# Nanobody substitutions against a phage killer protein

The target is the phage killer protein from Lactobacillaceae.

Target sequence: MNYLTEEEIMEINRQIIQYAGEGMIQVLDPNGLNSIVEAPQQTFFGREAYPTVWLKAAYYLQKLTKKHVFADGNKRTALEATKVFLLLNNINVKFHGIEAGQMVLDVTNSPDSEEVMLKVARYLKNHQIKNKSE

Starting nanobody, numbered sequentially: EVQLVESGGGLVQPGGSLTLSCAASGFTFSSYDMAWYRQAPGKKRELVAGITTDGRIEYADSVKGRFTISRDNAKNSVYLQMNSLRAEDTAVYYCAAIEEAYYGRPIMRFYWGQGTLVTVSS

A model of the two together, with the target as the first chain:
């Protein structure tokens, strides 16, 4: 399993803000960012805290969306970081522009709960696309 | 609200000893598995020692024989006795309370303290 690093997430945020041409590149909550990076990797007595790649991806999406660790670009950073994580693990997920935006909005407007995280995990799994040999 | 407060960190020489303590509040302590994790600069957070509600204990191989975890349910506290300390034990040590996964909730929930710094240096 290939996990995101703090440096990778910070670089994604930096590129998003630079491309937008406005906003501040700054980490407002360094401890929150560390927690987001570490939680998907945790194990206890040989069992994983987030036992599927889909739950790990949903964790990144939900927490980066809701925890406001960056000054700007949190939603876009969350979406892009989640795609990068899945791609690092050889998984492509179909994110339609309007549909992807709506999913992030739904997460924003929902509780920061495990029930929501399970729904996001199912969404990502159901939108997996097969690599092209076709 | 779950609160975990670590104490006992500090600077020690190689070969020395420290005892870390973690005071817990805001939950039924005896119903949660407890653990110590650590994170060195530039490294991932790793399990050091865990103790379950029924007394099962696990240690990381790197600390086995040198560290001892214990819990006192009457005091809502978990402890880590660290002996024969080495430079590579330098890290921030985190207390964790763990709620196990179950049917309908396949996620293992971790509650973290703020951490206490242990520095092992000459």
């Amino acid at each position: 399993m290939n996990y995101l690093t703090e440096e990778e997430i910070m670089e994604i945020n930096r590129q998003i803000i630079q491309y937008a041409g406005e906003g501040m590149i700054q980490v407002l909550d360094p401890n929150g960012l560390n927690s987001i990076v570490e939680a998907p990797q945790q194990t206890f007595f040989g069992r994983e805290a987030y036992p599927t790649v889909w739950l790990k991806a949903a964790y990144y999406l939900q927490k980066l969306t809701k925890k406001h660790v960056f000054a700007d670009g949190n939603k876009r950073t969350a979406l892009e970081a989640t795609k990068v994580f899945l791609l690092l693990n050889n998984i492509n997920v179909k994110f339609h522009g309007i549909e992807a935006g709506q999913m992030v909005l739904d997460v924003t407007n929902s509780p920061d709960s495990e029930e929501v995280m399970l729904k996001v995990a199912r969404y990502l799994k159901n939108h997996q696309i097969k690599n092209k040999s076709e | 609200e779950v609160q975990l407060v670590e104490s006992g960190g500090g600077l020690v020489q190689p070969g020395g000893s420290l005892t870390l303590s973690c005071a817990a509040s805001g939950f039924t302590f005896s119903s949660y598995d407890m653990a110590w994790y650590r994170q060195a600069p530039g490294k991932k957070r790793e399990l050091v020692a865990g103790i379950t509600t029924d007394g099962r204990i696990e240690y990381a191989d790197s600390v086995k024989g040198r560290f001892t975890i214990s819990r006192d349910n009457a005091k809502n506290s978990v402890y880590l006795q660290m002996n024969s300390l080495r430079a590579e034990d330098t890290a921030v040590y985190y207390c964790a309370a763990i709620e196990e996964a179950y049917y309908g909730r396949p996620i293992m929930r971790f509650y973290w303290g703020q951490g206490t710094l242990v520095t092992v240096s000459s």

All structures and binding changes here are computational predictions, not measurements.

## Trial 1: Phenylalanine in place of Gly50, lysine in place of Arg109

Problem: Binder Gly50 grazes target Phe44 and Phe45, and Arg109 forms a salt bridge with target Glu114. How does this variant compare with its parent, the best design so far?

Solution: It probably underperforms by far, so the starting design remains the parent. No reliable binding pose emerges. A ring at position 50 may crowd the target's phenylalanines, though the shorter lysine could also contribute.

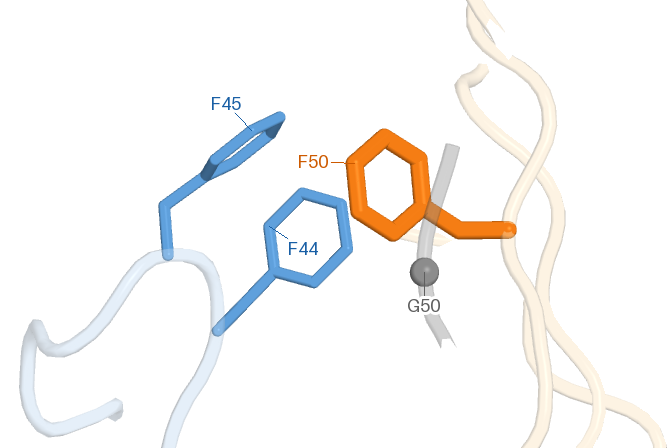
Phenylalanine in place of Gly50, with the old residue gray, the new orange, and target Phe44 and Phe45 blue. These views use one predicted model apiece and draw its polar contacts as dashes; some don't hold up in repeat predictions, and the text doesn't count them.

## Trial 2: Phenylalanine in place of Gly50, threonine in place of Ile107

Problem: Binder Gly50 borders the target's phenylalanine pair, while Ile107 rests against target Tyr50, Leu55 and Glu114. Where does this variant stand?

Solution: Far behind the parent in predicted binding, with no dependable pose. Small, polar threonine may sacrifice hydrophobic contact, adding to any crowding at position 50.

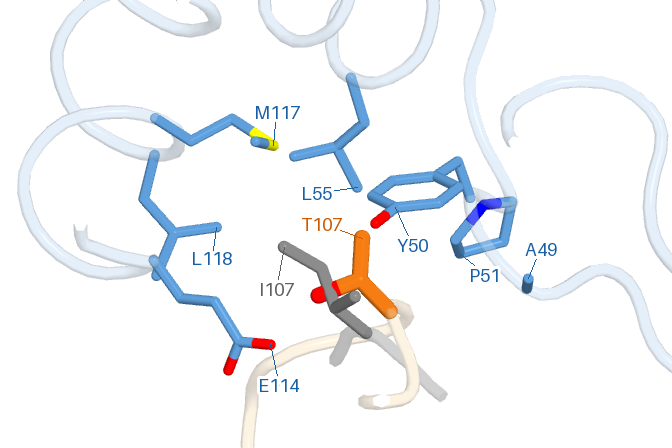
Threonine in place of Ile107, overlaid on the parent's pose near target Tyr50, Leu55 and Glu114.

## Trial 3: Arginine in place of Glu100, tyrosine in place of Pro106

Problem: In the binder's CDR3 loop, Glu100 pairs with target Arg47 and Pro106 contacts target Leu118. Would you expect these substitutions to destabilise the complex?

Solution: No, stability likely stays about the same, and the parent is kept. The salt bridge disappears, and Tyr106 only brushes the target. New hydrogen bonds from binder Arg45 to target Gln42 and binder Arg109 to target Asp112 may compensate.

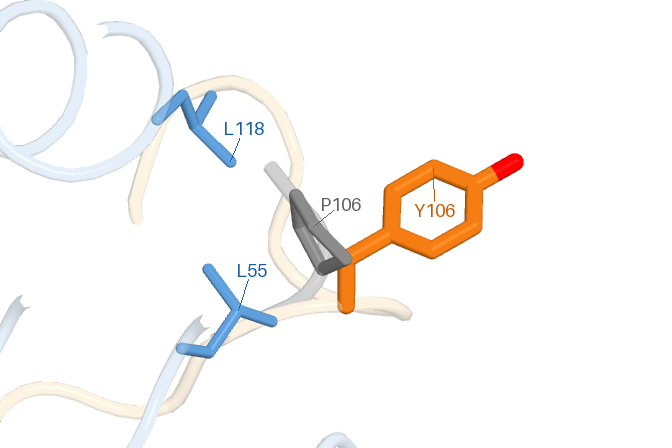
Tyrosine in place of Pro106, near target Leu55 and Leu118.

## Trial 4: Asparagine in place of Ile57, phenylalanine in place of Arg109

Problem: Ile57, in the binder's CDR2 loop, skims target Phe45, and Arg109 pairs with target Glu114. Does binding improve or worsen?

Solution: It is predicted to worsen greatly, leaving the pose uncertain. Phenylalanine cannot form arginine's salt bridge, a plausible cause, although the asparagine may share responsibility.

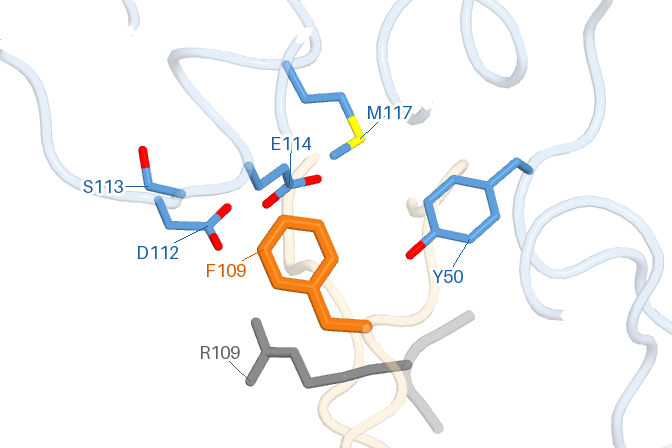
Phenylalanine in place of Arg109, near target Asp112 and Glu114.

## Trial 5: Valine in place of Thr52, methionine in place of Ile57, phenylalanine in place of Pro106

Problem: Binder Thr52 and, faintly, Ile57 touch target Phe45, while Pro106 meets target Leu118. How does this variant compare with the parent?

Solution: It probably underperforms. Val52 adds contact with target Phe44 and Met57 stays peripheral, but Phe106 leaves target Leu118, which binder Tyr103 now meets. Lost packing by binder Arg56 and Ile107 may outweigh the gains.

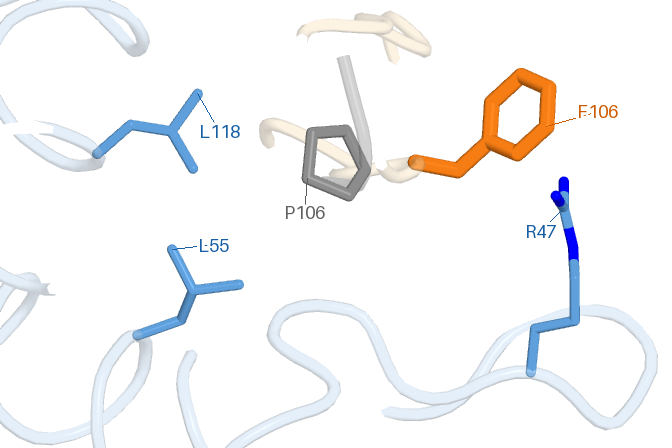
Phenylalanine in place of Pro106, near target Arg47, Leu55 and Leu118.

## Trial 6: Aspartate in place of Gly50, leucine in place of Glu100, histidine in place of Arg109

Problem: Binder Gly50 adjoins target Phe44 and Phe45, while Glu100 and Arg109 pair with target Arg47 and Glu114. Where does this variant stand?

Solution: Far behind the parent, by prediction, and without a credible pose. It probably forfeits both salt bridges while pushing a charge against nonpolar rings.

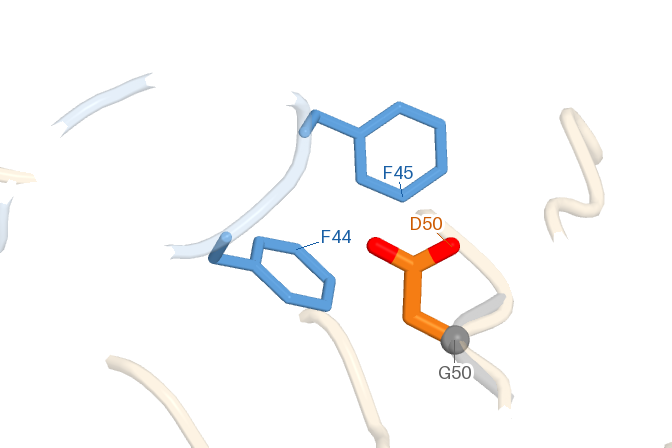
Aspartate in place of Gly50, overlaid on the parent's pose beside target Phe44 and Phe45.

## Trial 7: Tyrosine in place of Ile51, histidine in place of Phe110

Problem: Binder Ile51 grazes target Phe44, and Phe110 lies against target Gln42 and Ala49. Would you expect a less stable complex?

Solution: No, it is likely stabilised, and this variant becomes the parent. Both new side chains touch the target only lightly, so their contacts do not explain the gain. It may be indirect: binder Thr52 now meets target Phe44, and the backbone of binder Arg45 hydrogen-bonds to target Gln42.

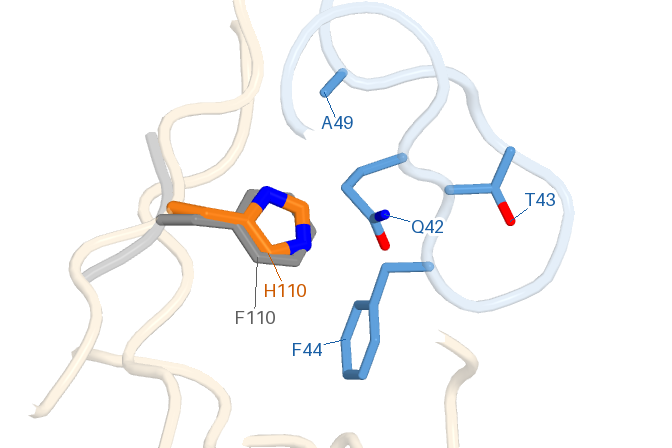
Histidine in place of Phe110, near target Gln42 and Ala49.

## Trial 8: Leucine in place of Thr52, proline in place of Arg105, leucine in place of Met108

Problem: Binder Thr52 touches the target's phenylalanine pair, Arg105 pairs with target Glu114, and Met108 contacts target Thr43, Phe44, Arg47 and Ala49. Does binding improve or worsen?

Solution: Predicted binding worsens. Leu52 retains both rings, and Leu108 keeps the backbone hydrogen bond to target Ala49 but packs less widely. Losing the Arg105 salt bridge and the packing of neighbouring Pro106 may be the cost.

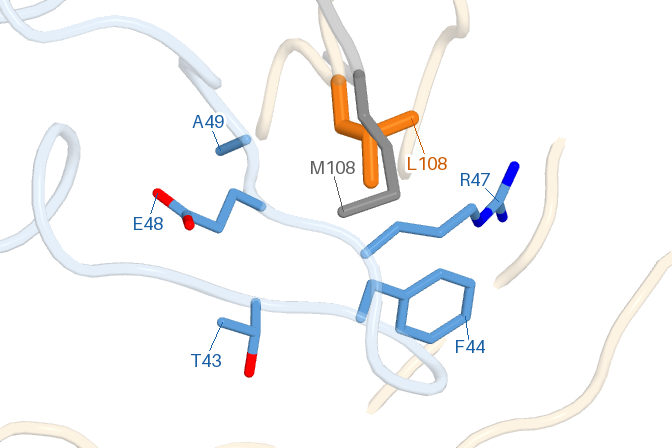
Leucine in place of Met108, near target Phe44, Arg47 and Ala49.

## Trial 9: Leucine in place of Tyr103, phenylalanine in place of His110

Problem: Binder Tyr103 has no consistent target contact, and His110 skims target Gln42, Ala49 and nearby residues. How does this variant compare with the parent?

Solution: It probably matches the parent, which stays. Leu103 remains unengaged, while Phe110 packs against target Gln42 and Ala49. Binder Tyr37 and Arg45 lose contacts with that glutamine, perhaps cancelling the benefit.

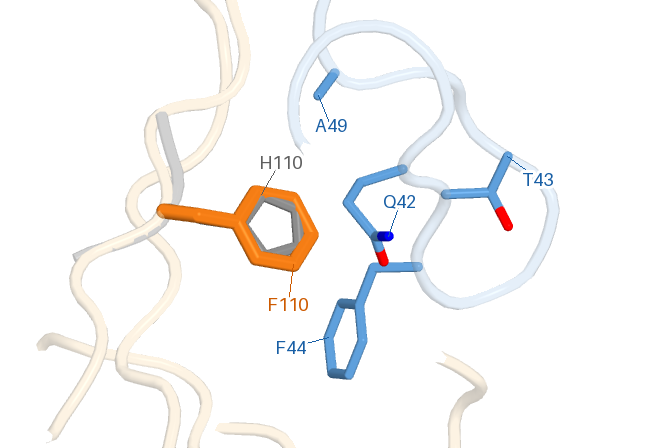
Phenylalanine in place of His110, near target Gln42 and Ala49.

## Trial 10: Isoleucine in place of Tyr51, leucine in place of Pro106, phenylalanine in place of His110

Problem: Binder Tyr51 and His110 brush the target's Phe44 loop, while Pro106 rests on target Leu55 and Leu118. Where does this variant stand?

Solution: Behind the parent in modelled binding. Phe110 regains its packing, but Leu106 leaves both target leucines and binder Arg105 loses its salt bridge. Those losses, or the removal of Tyr51, could be responsible.

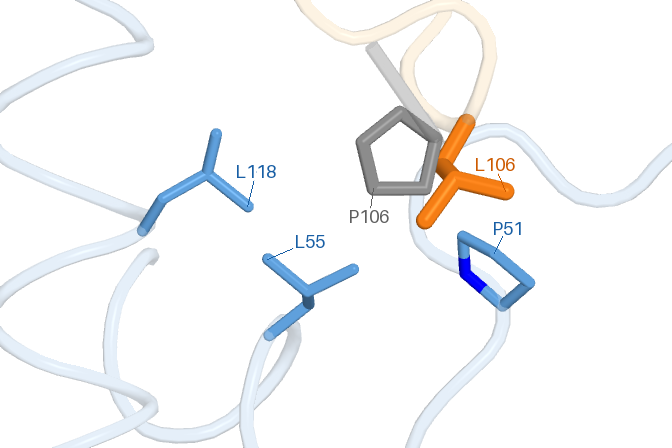
Leucine in place of Pro106, near target Pro51, Leu55 and Leu118.

## Trial 11: Isoleucine in place of Met34, tryptophan in place of Gly50, methionine in place of Glu100

Problem: Binder Met34, in CDR1, and Gly50 both graze target Phe44, and Glu100 pairs with target Arg47. Would you expect destabilisation?

Solution: Yes, the complex is likely much less stable, and no convincing pose is found. Tryptophan probably lacks room, and neutral methionine cannot preserve the salt bridge.

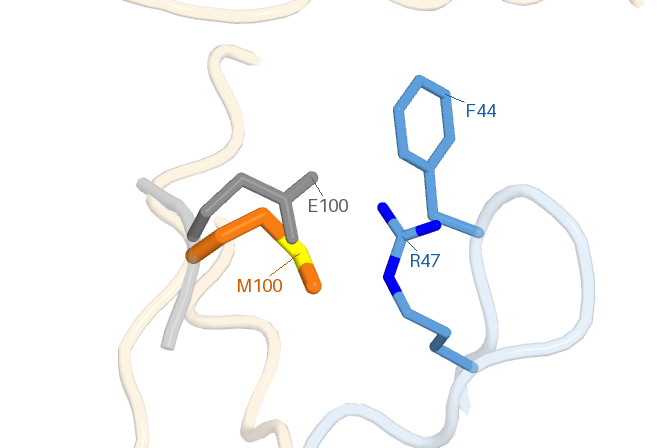
Methionine in place of Glu100, overlaid on the parent's pose near target Phe44 and Arg47.

## Trial 12: Arginine in place of Met34, valine in place of Gly50

Problem: Both original binder residues lightly touch target Phe44, and Gly50 also borders target Phe45. Does binding improve or worsen?

Solution: It is predicted to worsen sharply, with the pose unresolved. Even valine may be too large here, although arginine at the usually buried position 34 could disturb the nanobody's fold.

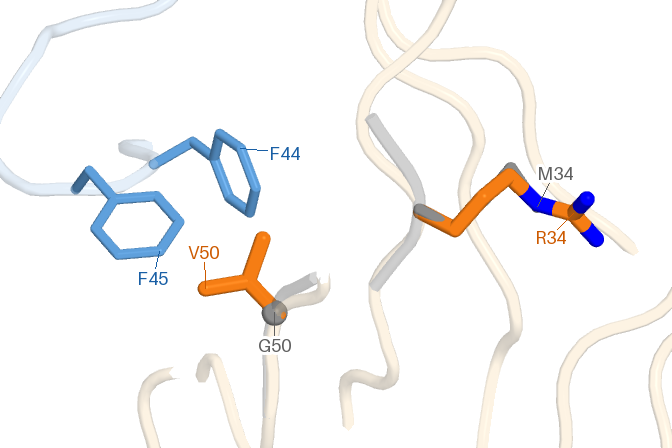
Valine in place of Gly50 and arginine in place of Met34, overlaid on the parent's pose beside target Phe44 and Phe45.

## Trial 13: Isoleucine in place of Ala101, leucine in place of Tyr103 and of Met108

Problem: Binder Ala101 and Tyr103 make no lasting target contact, while Met108 lies along the target loop from Thr43 to Ala49. How does this variant compare with the parent?

Solution: It probably outperforms the parent, and replaces it. Ile101 reaches target Glu114, and Leu103 meets target Glu114, Glu115 and Leu118. Covering this helix, including the glutamates' nonpolar stems, may outweigh Leu108's narrower packing and the loss of binder Arg105's salt bridge. Leu103 was unengaged in trial 9, so its role seems to depend on its neighbours.

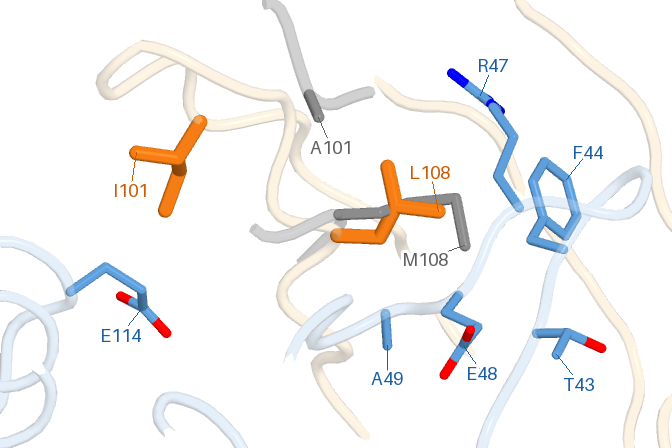
Leucine in place of Met108 and isoleucine in place of Ala101, near target Arg47, Ala49 and Glu114.

## Trial 14: Leucine in place of Pro106, phenylalanine in place of His110

Problem: Binder Pro106 now just skims target Pro51, as His110 does target Gln42 and Ala49. Where does this variant stand?

Solution: Ahead in predicted binding, making it the new parent. Leu106 settles against target Arg47, and Phe110 against target Gln42 and Ala49. Both substitutions appeared in trial 10, but here Tyr51 is retained and Pro106 has little packing to lose, which may explain the reversal.

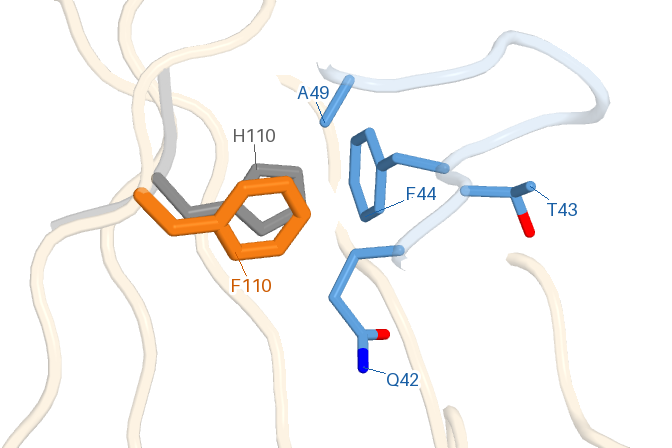
Phenylalanine in place of His110, near target Gln42 and Ala49.

## Trial 15: Isoleucine in place of Glu58, asparagine in place of Phe110

Problem: Binder Glu58 leans on target Phe45, and Phe110 on target Gln42 and Ala49. Would you expect a less stable complex?

Solution: Yes, severe destabilisation is likely, with no trustworthy pose. Asparagine may leave a gap that a phenylalanine or histidine ring fills, but its effect cannot be separated from the isoleucine's.

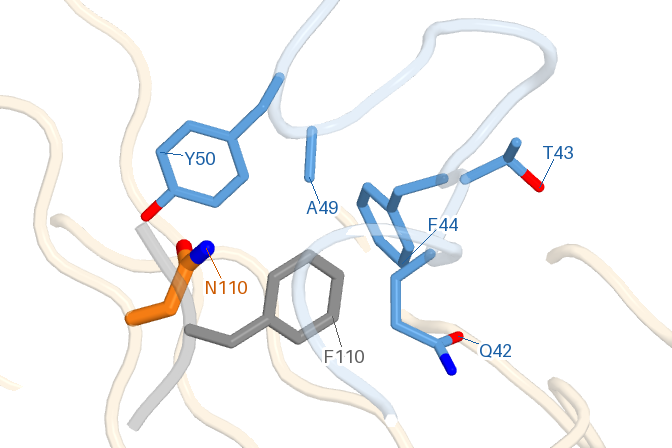
Asparagine in place of Phe110, overlaid on the parent's pose near target Gln42 and Ala49.

## Trial 16: Leucine in place of Thr52, glutamate in place of Arg56

Problem: Binder Thr52 and Arg56 both sit against target Phe45. Does binding improve or worsen?

Solution: Modelled binding worsens. Both replacements keep that contact, and Leu52 adds target Phe44, so local packing offers no explanation. A lost hydrogen bond between binder Arg109 and the target's Asp112 backbone may matter.

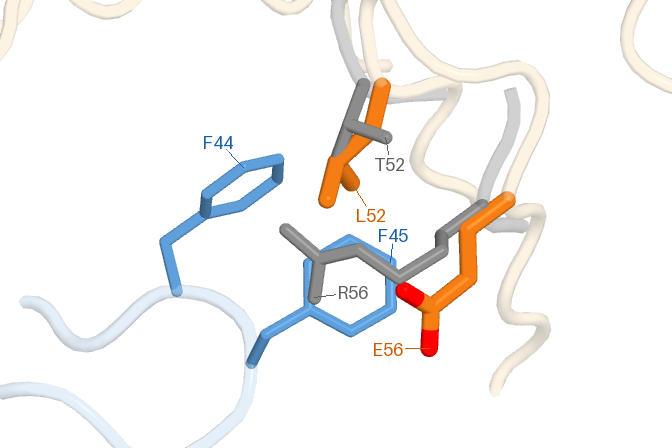
Leucine in place of Thr52 and glutamate in place of Arg56, beside target Phe44 and Phe45.

## Trial 17: Tryptophan in place of Glu100, lysine in place of Leu106

Problem: Target Arg47 forms a salt bridge with binder Glu100 and touches binder Leu106. How does this variant compare with the parent?

Solution: It probably underperforms. Both replacements contact that arginine, but the salt bridge is gone and Lys106 brings a positive charge close, plausibly exchanging attraction for repulsion.

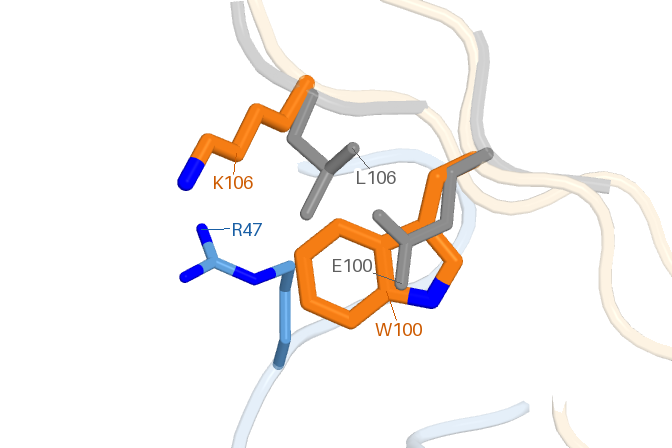
Lysine in place of Leu106 and tryptophan in place of Glu100, beside target Arg47.

## Trial 18: Valine in place of Thr52, glutamate in place of Arg109

Problem: Binder Thr52 contacts target Phe45, while Arg109 forms salt bridges with target Asp112 and Glu114, close to target Lys63. Where does this variant stand?

Solution: Far behind the parent, by prediction. Val52 adds target Phe44. Glu109 pairs with target Lys63 and hydrogen-bonds to target Tyr50, but gives up both original bridges and faces the like charge of target Glu114, which probably costs more.

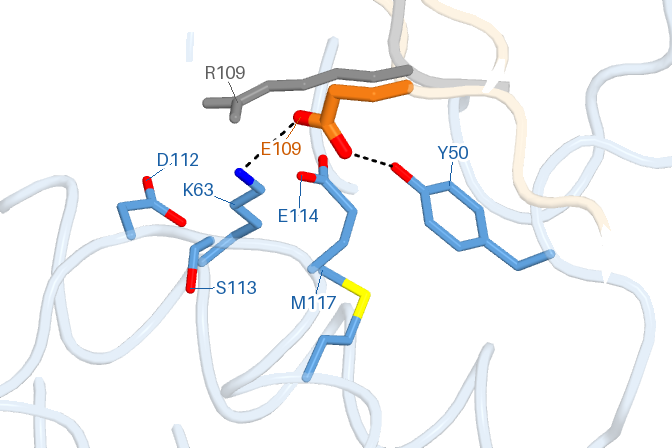
Glutamate in place of Arg109, near target Tyr50, Lys63, Asp112 and Glu114.

## What this target wants from a binder

The best design comes from trial 14 and is predicted to bind far better than the start. It carries Tyr51, Ile101, Leu103, Leu106 and Leu108, with Phe110 restored.

Final sequence: EVQLVESGGGLVQPGGSLTLSCAASGFTFSSYDMAWYRQAPGKKRELVAGYTTDGRIEYADSVKGRFTISRDNAKNSVYLQMNSLRAEDTAVYYCAAIEEIYLGRLILRFYWGQGTLVTVSS

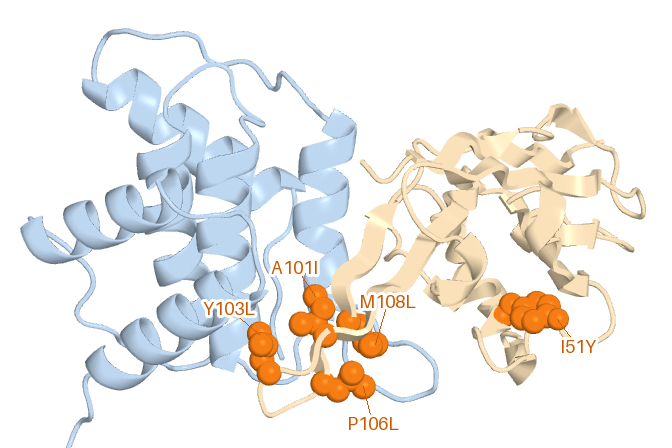
The final complex, with the target pale blue, the binder pale orange and side chains that differ from the start as orange spheres.

Every trial combines substitutions, so preferences at single positions are inferences. The predictions favor a largely hydrophobic CDR3: aliphatic Ile101, Leu103 and Ile107 against the target's Glu114 helix, Leu106 and Leu108 along its Arg47 loop, and a ring at position 110 against its Gln42 and Ala49. They also favor complementary charges, with binder Glu100 facing target Arg47 and binder Arg109 facing target Asp112 and Glu114.

Binder Asp33, Ala35, Leu47 and Ile98 surround target Phe44, while binder Thr52, Arg56 and Glu58 meet target Phe45. The binder's framework residues Tyr37, Gln39, Arg45 and Trp112 hold the region around target Glu38 and Gln42, though alternatives there are untested.

The predictions argue against replacing binder Gly50 or Arg109, making position 52 more hydrophobic, putting a small polar residue at 110, or bringing positive charge against target Arg47 while removing its acidic partner.